Mutating a minibinder against a Bacillales radical SAM protein

The target, a radical SAM protein from Bacillales or possibly one domain of it: MSNYFHYVERLGIEIPVLDVDWEAYPSEVRVEILLRWEQIRGAIPDRIMKLEASIIYKQNQLDREDDFPTSCRLNSEIADLASIINDLHLWFRVNQDLESKTHH

The starting binder, 81 residues long: MSREERRRRREEEREEYMELFLKQVKQVFDILEVYFDFAEELEEDDDDSELYKYLAEFFGSILPPKVKKLIKLLIYLIKLA

A model of the two together, with the target as the first chain:
Amino acid sequence: MSNYFHYVERLGIEIPVLDVDWEAYPSEVRVEILLRWEQIRGAIPDRIMKLEASIIYKQNQLDREDDFPTSCRLNSEIADLASIINDLHLWFRVNQDLESKTHH
Amino acid sequence: MSREERRRRREEEREEYMELFLKQVKQVFDILEVYFDFAEELEEDDDDSELYKYLAEFFGSILPPKVKKLIKLLIYLIKLA
């Protein structure tokens, strides 16, 4: 089970890591991987919403911040959270067929 | 503290703040790029279009405040000169 997934702390979820072509896996293993991935994918929207709440919280702090370096740090934290949300949405798009060859 | 030391400190602060500011400009463009990526996905007619609409609206909502803050940081930096 966990041989095909690796936890990525930055994203807060497990990501599929396949060591051979999809077609090389037995059909039993492919079904197992797809079922587990659908469970993980299902948690992505809630994860995104939590990150959005963190952005809003930091944006409100930034609106009141007068110190130049502190303002820059808050902006950078917001940008990093936005980058995490983008990465999560890209993984959310990975479907069961694995026929898509292009990523964004 | 001598007048020379105060002048040197101000110059060092201005240089540090310029570097921090330029990083902020890059980060705003990075977020803008993400926003456009979500907006492009809205033109696809598929089941995920509601998620991309939600994400595009969210990033669109945070961009104006970030640009406003960037302008305030720029004005502060100009006044240091």

The site is almost entirely helical. It combines nonpolar target residues such as I48, I55, F68, P69, A82 and I85 with polar ones such as E52, Q59, N75, S76, N86 and H89, and two binder helices lie against it. All structures and binding outcomes here are computed predictions, not measurements. Each mutant is made from the running best and compared with it.

For binding to the target, L20I is predicted to be highly detrimental. In binder helix 1, L20 rests against target F68, P69 and C72, and with isoleucine the complex cannot be modelled reliably. Branching closer to the backbone may fit this patch poorly.

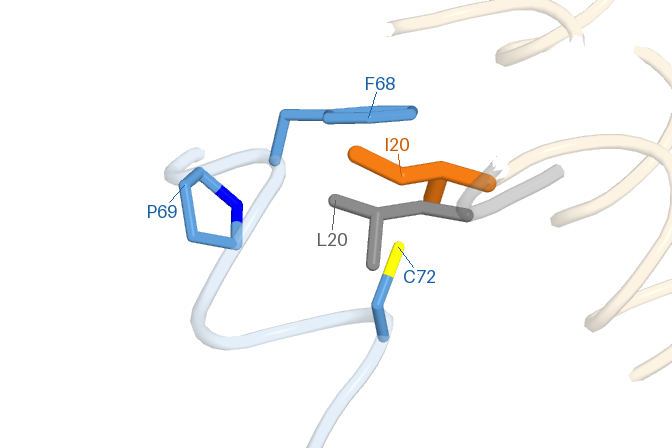
L20I beside target F68, P69 and C72, with the old side chain gray, the new one orange and target residues blue. Throughout, dashed lines are the polar contacts of just the one model drawn; the text follows the consensus of the predictions, so the two can differ.

Y54K in the binder is predicted to strengthen binding and becomes the running best. On helix 2, Y54 touches and hydrogen-bonds to target E52, whereas lysine holds no lasting contact. The contacts do not explain the gain, though a positive charge near a glutamate may help.

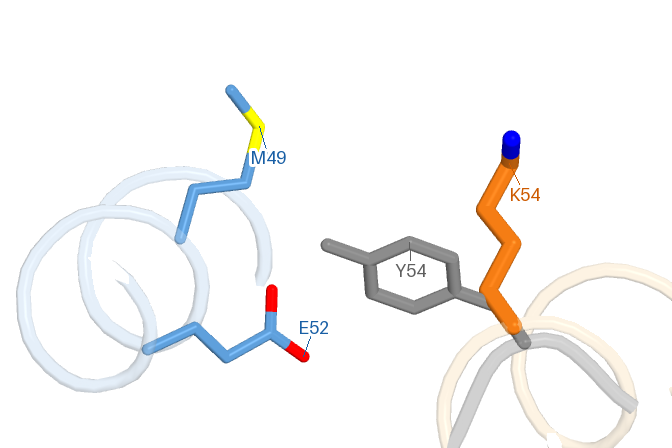
Y54K with target M49 and E52.

With Q24W, the binder is expected to bind less avidly. Q24, on helix 1, lies against target C72 and hydrogen-bonds to N75. Tryptophan covers both, plus target L62 and S71, but lacks that bond. Other contacts shift, and binder Q27 trades its bond to target S76 for one to N75. The extra bulk seems not to repay the disturbance.

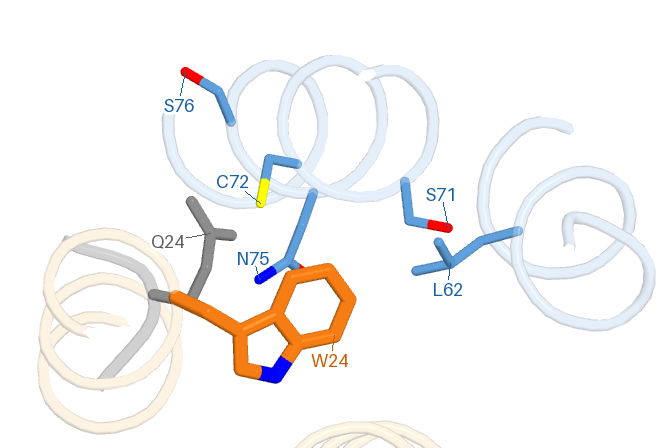
Q24W among target L62, S71, C72, N75 and S76.

Mutant F59Y/K69Y is classed by prediction as strongly affinity-reducing. On helix 2, F59 sits on target A82 and I85, while K69 hydrogen-bonds to target S71 and the backbone of L62 and E65. No dependable placement emerges, and the two mutations' effects cannot be separated.

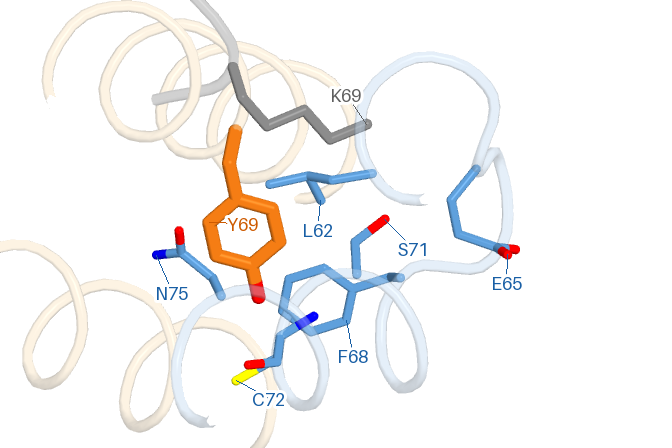
K69Y with target L62, E65, F68, S71, C72 and N75.

Taken as a pair, F59V/I62M appears in the model to disfavor binding heavily. Binder F59 covers target A82 and I85, and nearby I62 meets target I55 and Q59. The mutant's position is uncertain. Shortening one side chain and unbranching the other may spoil their fit.

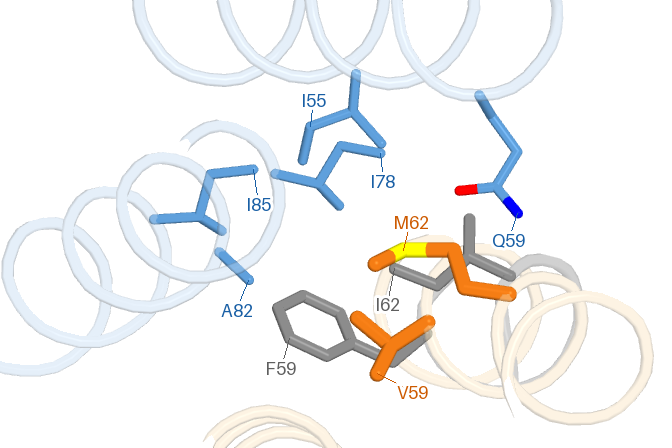
F59V/I62M facing target I55, Q59, I78, A82 and I85.

All told, the L42I variant is predicted to bind about as before. Neither side chain at this helix 1 position keeps in touch with the target, which probably explains the indifference. The running best stays Y54K.

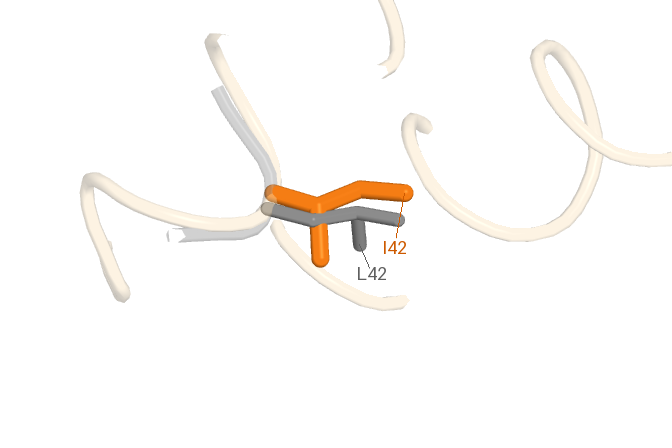
L42I, with no target residue close enough to draw.

For binding, F59L/I62V is computed to be detrimental. Both side chains shrink: binder L59 only grazes target A82, and V62 just brushes target I55, Q59 and I78. Staying hydrophobic seems insufficient when the pair loses reach.

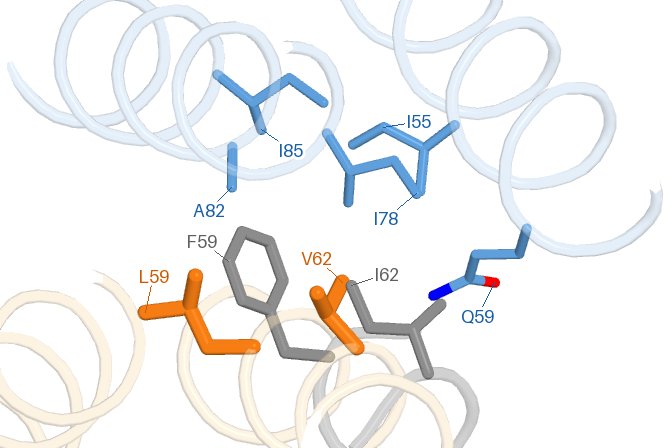
F59L/I62V facing target I55, Q59, I78, A82 and I85.

L20I, now in the Y54K binder, is predicted to weaken binding greatly. Leucine here contacts target F68 and C72, and its isomer again leaves the docking unresolved, suggesting that shape matters.

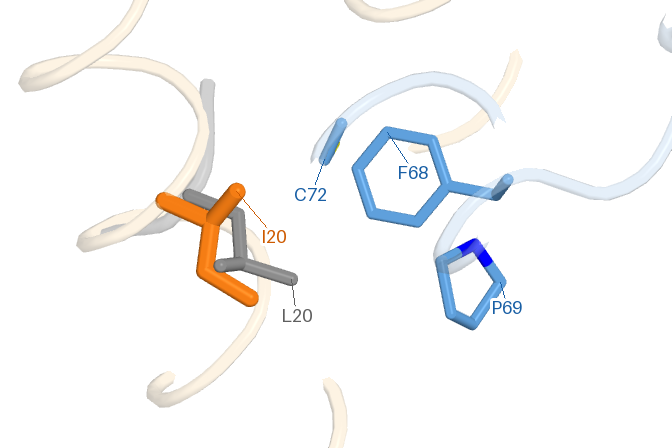
L20I near target F68, P69 and C72.

With Q24E, the binder may well bind far less avidly, by prediction. No trustworthy complex replaces the contacts of Q24 with target C72 and N75. Glutamate is similar in size but charged and unable to donate side-chain hydrogen bonds, and either difference could be costly against this uncharged patch.

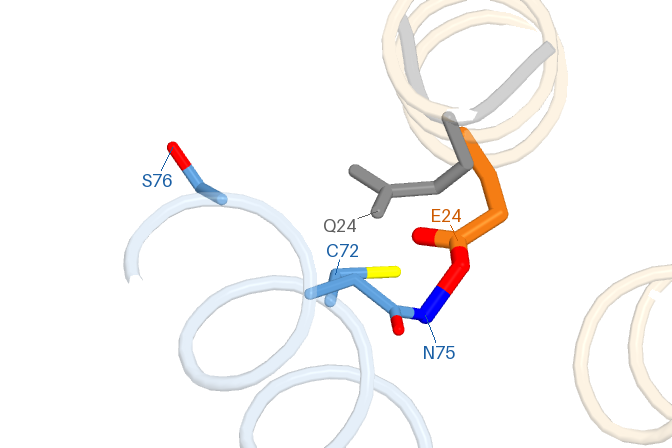
Q24E beside target C72, N75 and S76.

Mutant F58I is classed by prediction as affinity-enhancing, making Y54K/F58I the running best. On helix 2, F58 spans target E52, I55 and I56, while isoleucine keeps only E52. However, binder K54 now forms a salt bridge with target E52, Q24 bonds to the backbone of target C72, and K66 settles against target N75. Removing the ring may let these residues seat better.

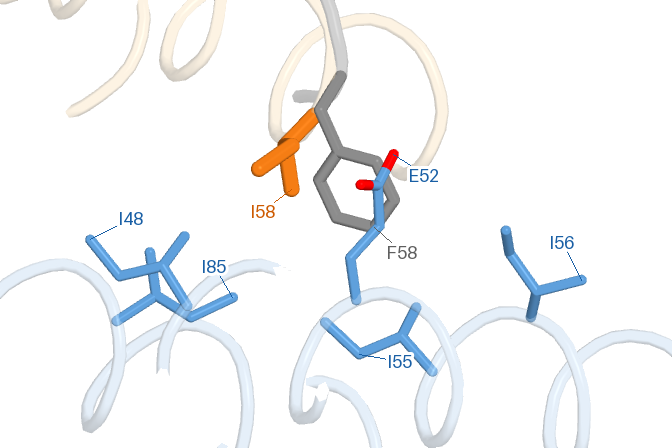
F58I among target I48, E52, I55, I56 and I85.

Taken together, Q27I/F59L appears in the model to disfavor binding severely. On helix 1, Q27 contacts target A79 and hydrogen-bonds to S76, a bond isoleucine's side chain cannot make. Leucine also offers less surface than F59 to target A82 and I85. With no credible arrangement modelled, either could be responsible.

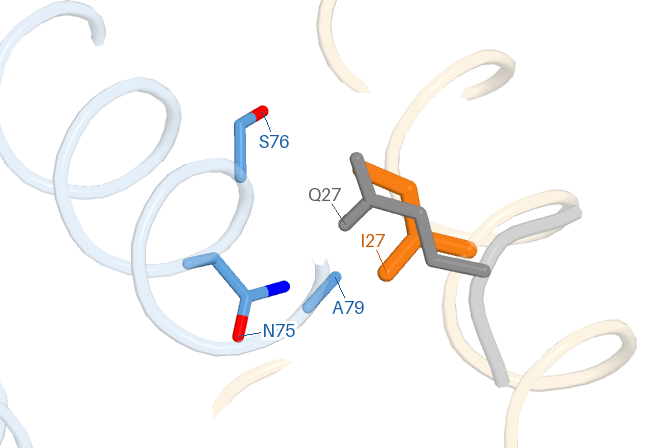
Q27I with target N75, S76 and A79.

All told, the Q24L/I62N variant is predicted to bind much more weakly, and its orientation is undetermined. Leucine cannot reproduce the hydrogen bonds from Q24 to target N75, S76 and the C72 backbone. Asparagine puts a polar group where binder I62 met target I55. Both mismatches plausibly contribute.

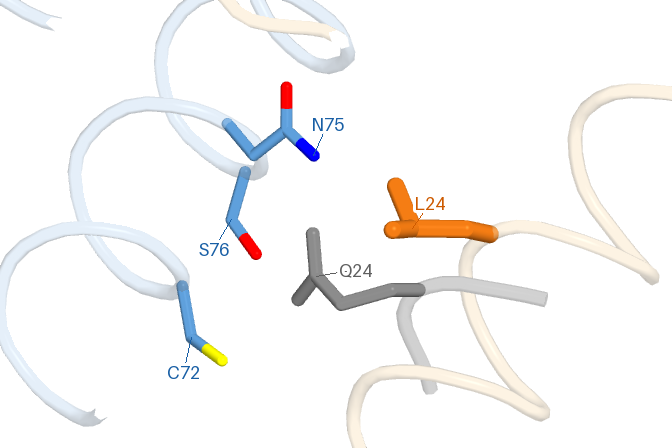
Q24L near target C72, N75 and S76, with the mutant laid onto the earlier design's pose.

For binding, F59Y/L77M is predicted to be roughly neutral, and it is not kept. Binder Y59 stays on target A82 and bonds to its backbone but leaves I85, which binder I58 picks up. Farther along helix 2, M77 loses leucine's contact with target F68. Tyrosine seems tolerable here, hinting that K69Y drove the earlier loss, although the backgrounds differ.

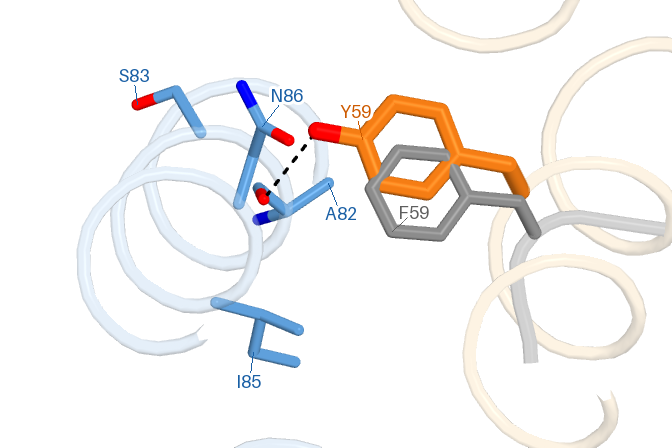
F59Y beside target A82, S83, I85 and N86.

F59W/K66G in the binder is predicted to weaken binding sharply. Tryptophan keeps target A82 but meets N86 instead of I85. Glycine removes the packing and hydrogen bonds between K66 and target N75, and may loosen helix 2. Neither mutation is tested alone.

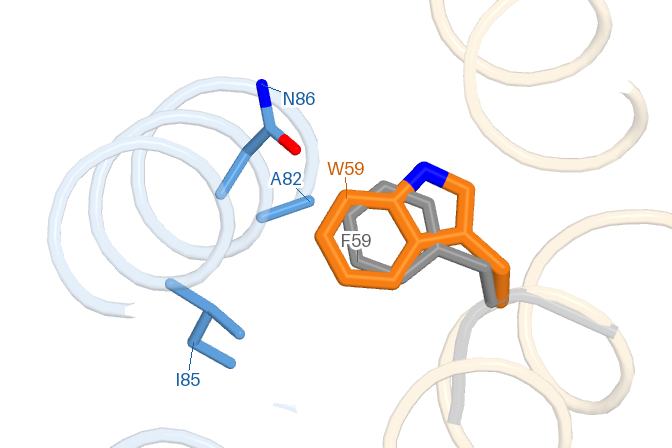
F59W beside target A82, I85 and N86.

With Y52L/K66Q, the binder is expected to bind more avidly, and both mutations join the running best. On helix 2, leucine gives up the hydrogen bonds from Y52 to target H89 and R93, only skimming H89. Q66 keeps a hydrogen bond to target N75 and adds contact with I78. Binder L51 also gains target P45 and I48, although Q24 loses two bonds. Better nonpolar packing may explain the gain, but the credit cannot be divided.

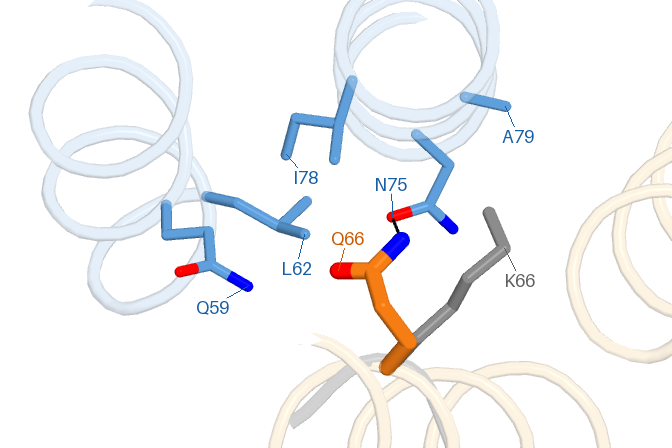
K66Q with target Q59, L62, N75, I78 and A79.

Mutant V34E is classed by prediction as strongly affinity-reducing. On helix 1, V34 leans on target N86. Glutamate hydrogen-bonds to target S83 and N86 but comes close to the negative D87, while binder L51 loses target P45 and I48. Repulsion probably outweighs the new bonds.

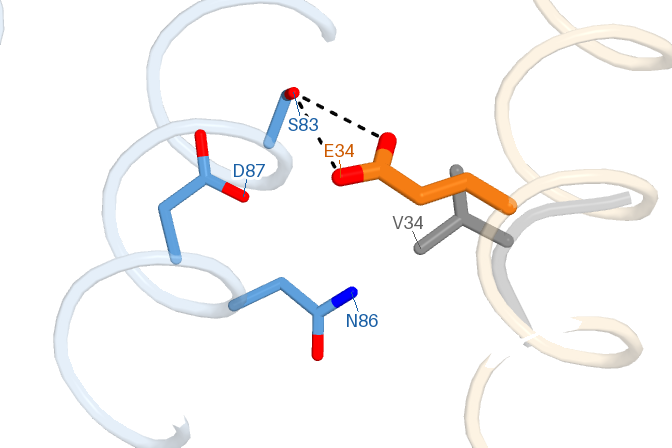
V34E with target S83, N86 and D87, the old binder laid onto the new pose.

Taken on its own, L20I appears in the model to disfavor binding in this background too. Isoleucine keeps target C72 but loses F68 and P69, and binder Y17 also slips off P69. This supports the idea that leucine's shape is what reaches across the patch.

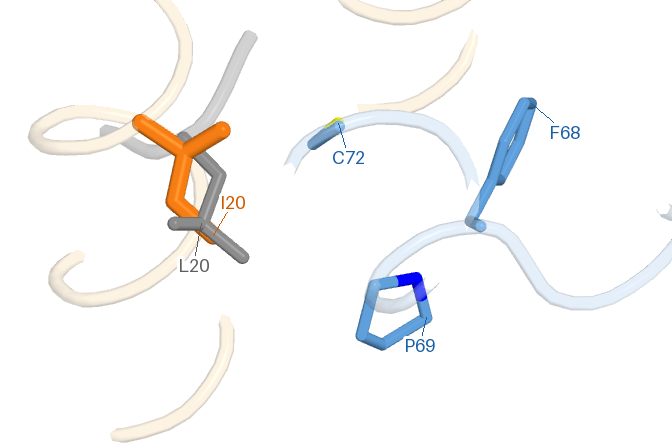
L20I against target F68, P69 and C72.

The overall best is Y52L/Y54K/F58I/K66Q, with a confidently modelled interface and predicted binding far better than the start's: MSREERRRRREEEREEYMELFLKQVKQVFDILEVYFDFAEELEEDDDDSELLKKLAEIFGSILPPQVKKLIKLLIYLIKLA

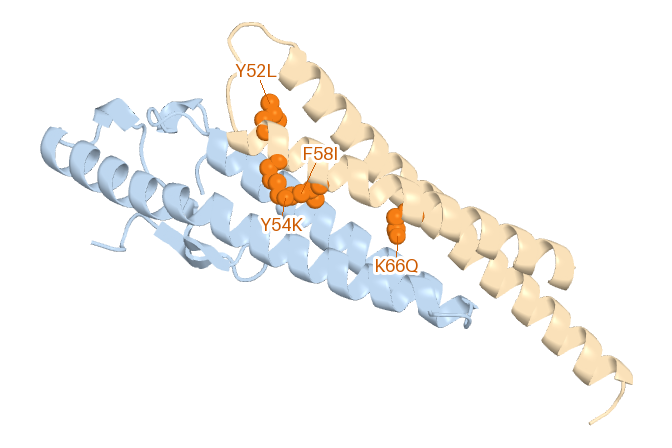
The final complex, with the target pale blue, the binder pale orange and side chains that differ from the start as orange spheres.

The predictions favor a binder that covers the target's nonpolar patches closely and meets its polar residues with matching groups. Binder Y17, L20, L73 and Y76 surround target F68, with leucine consistently preferred to isoleucine at 20. Binder I31, F59 and I62 cover target A79, A82, I85 and I55, while L51 and L55 meet target I48. An aromatic ring of phenylalanine or tyrosine size seems to suit binder position 59, with isoleucine at 62, though both were only changed in double mutants.

Around target N75 and S76, the favored design carries neutral glutamines at binder positions 24, 27 and 66, and it keeps K69 for the backbone of target L62 and E65. Near target E52, the predictions favor lysine at 54 with a compact isoleucine at 58. They count against tryptophan or glutamate at 24, glutamate at 34 beside target D87, and shrinking 59 and 62 together. Added contacts alone do not ensure better predicted binding, since shape, charge and the effect on neighbors all seem to count.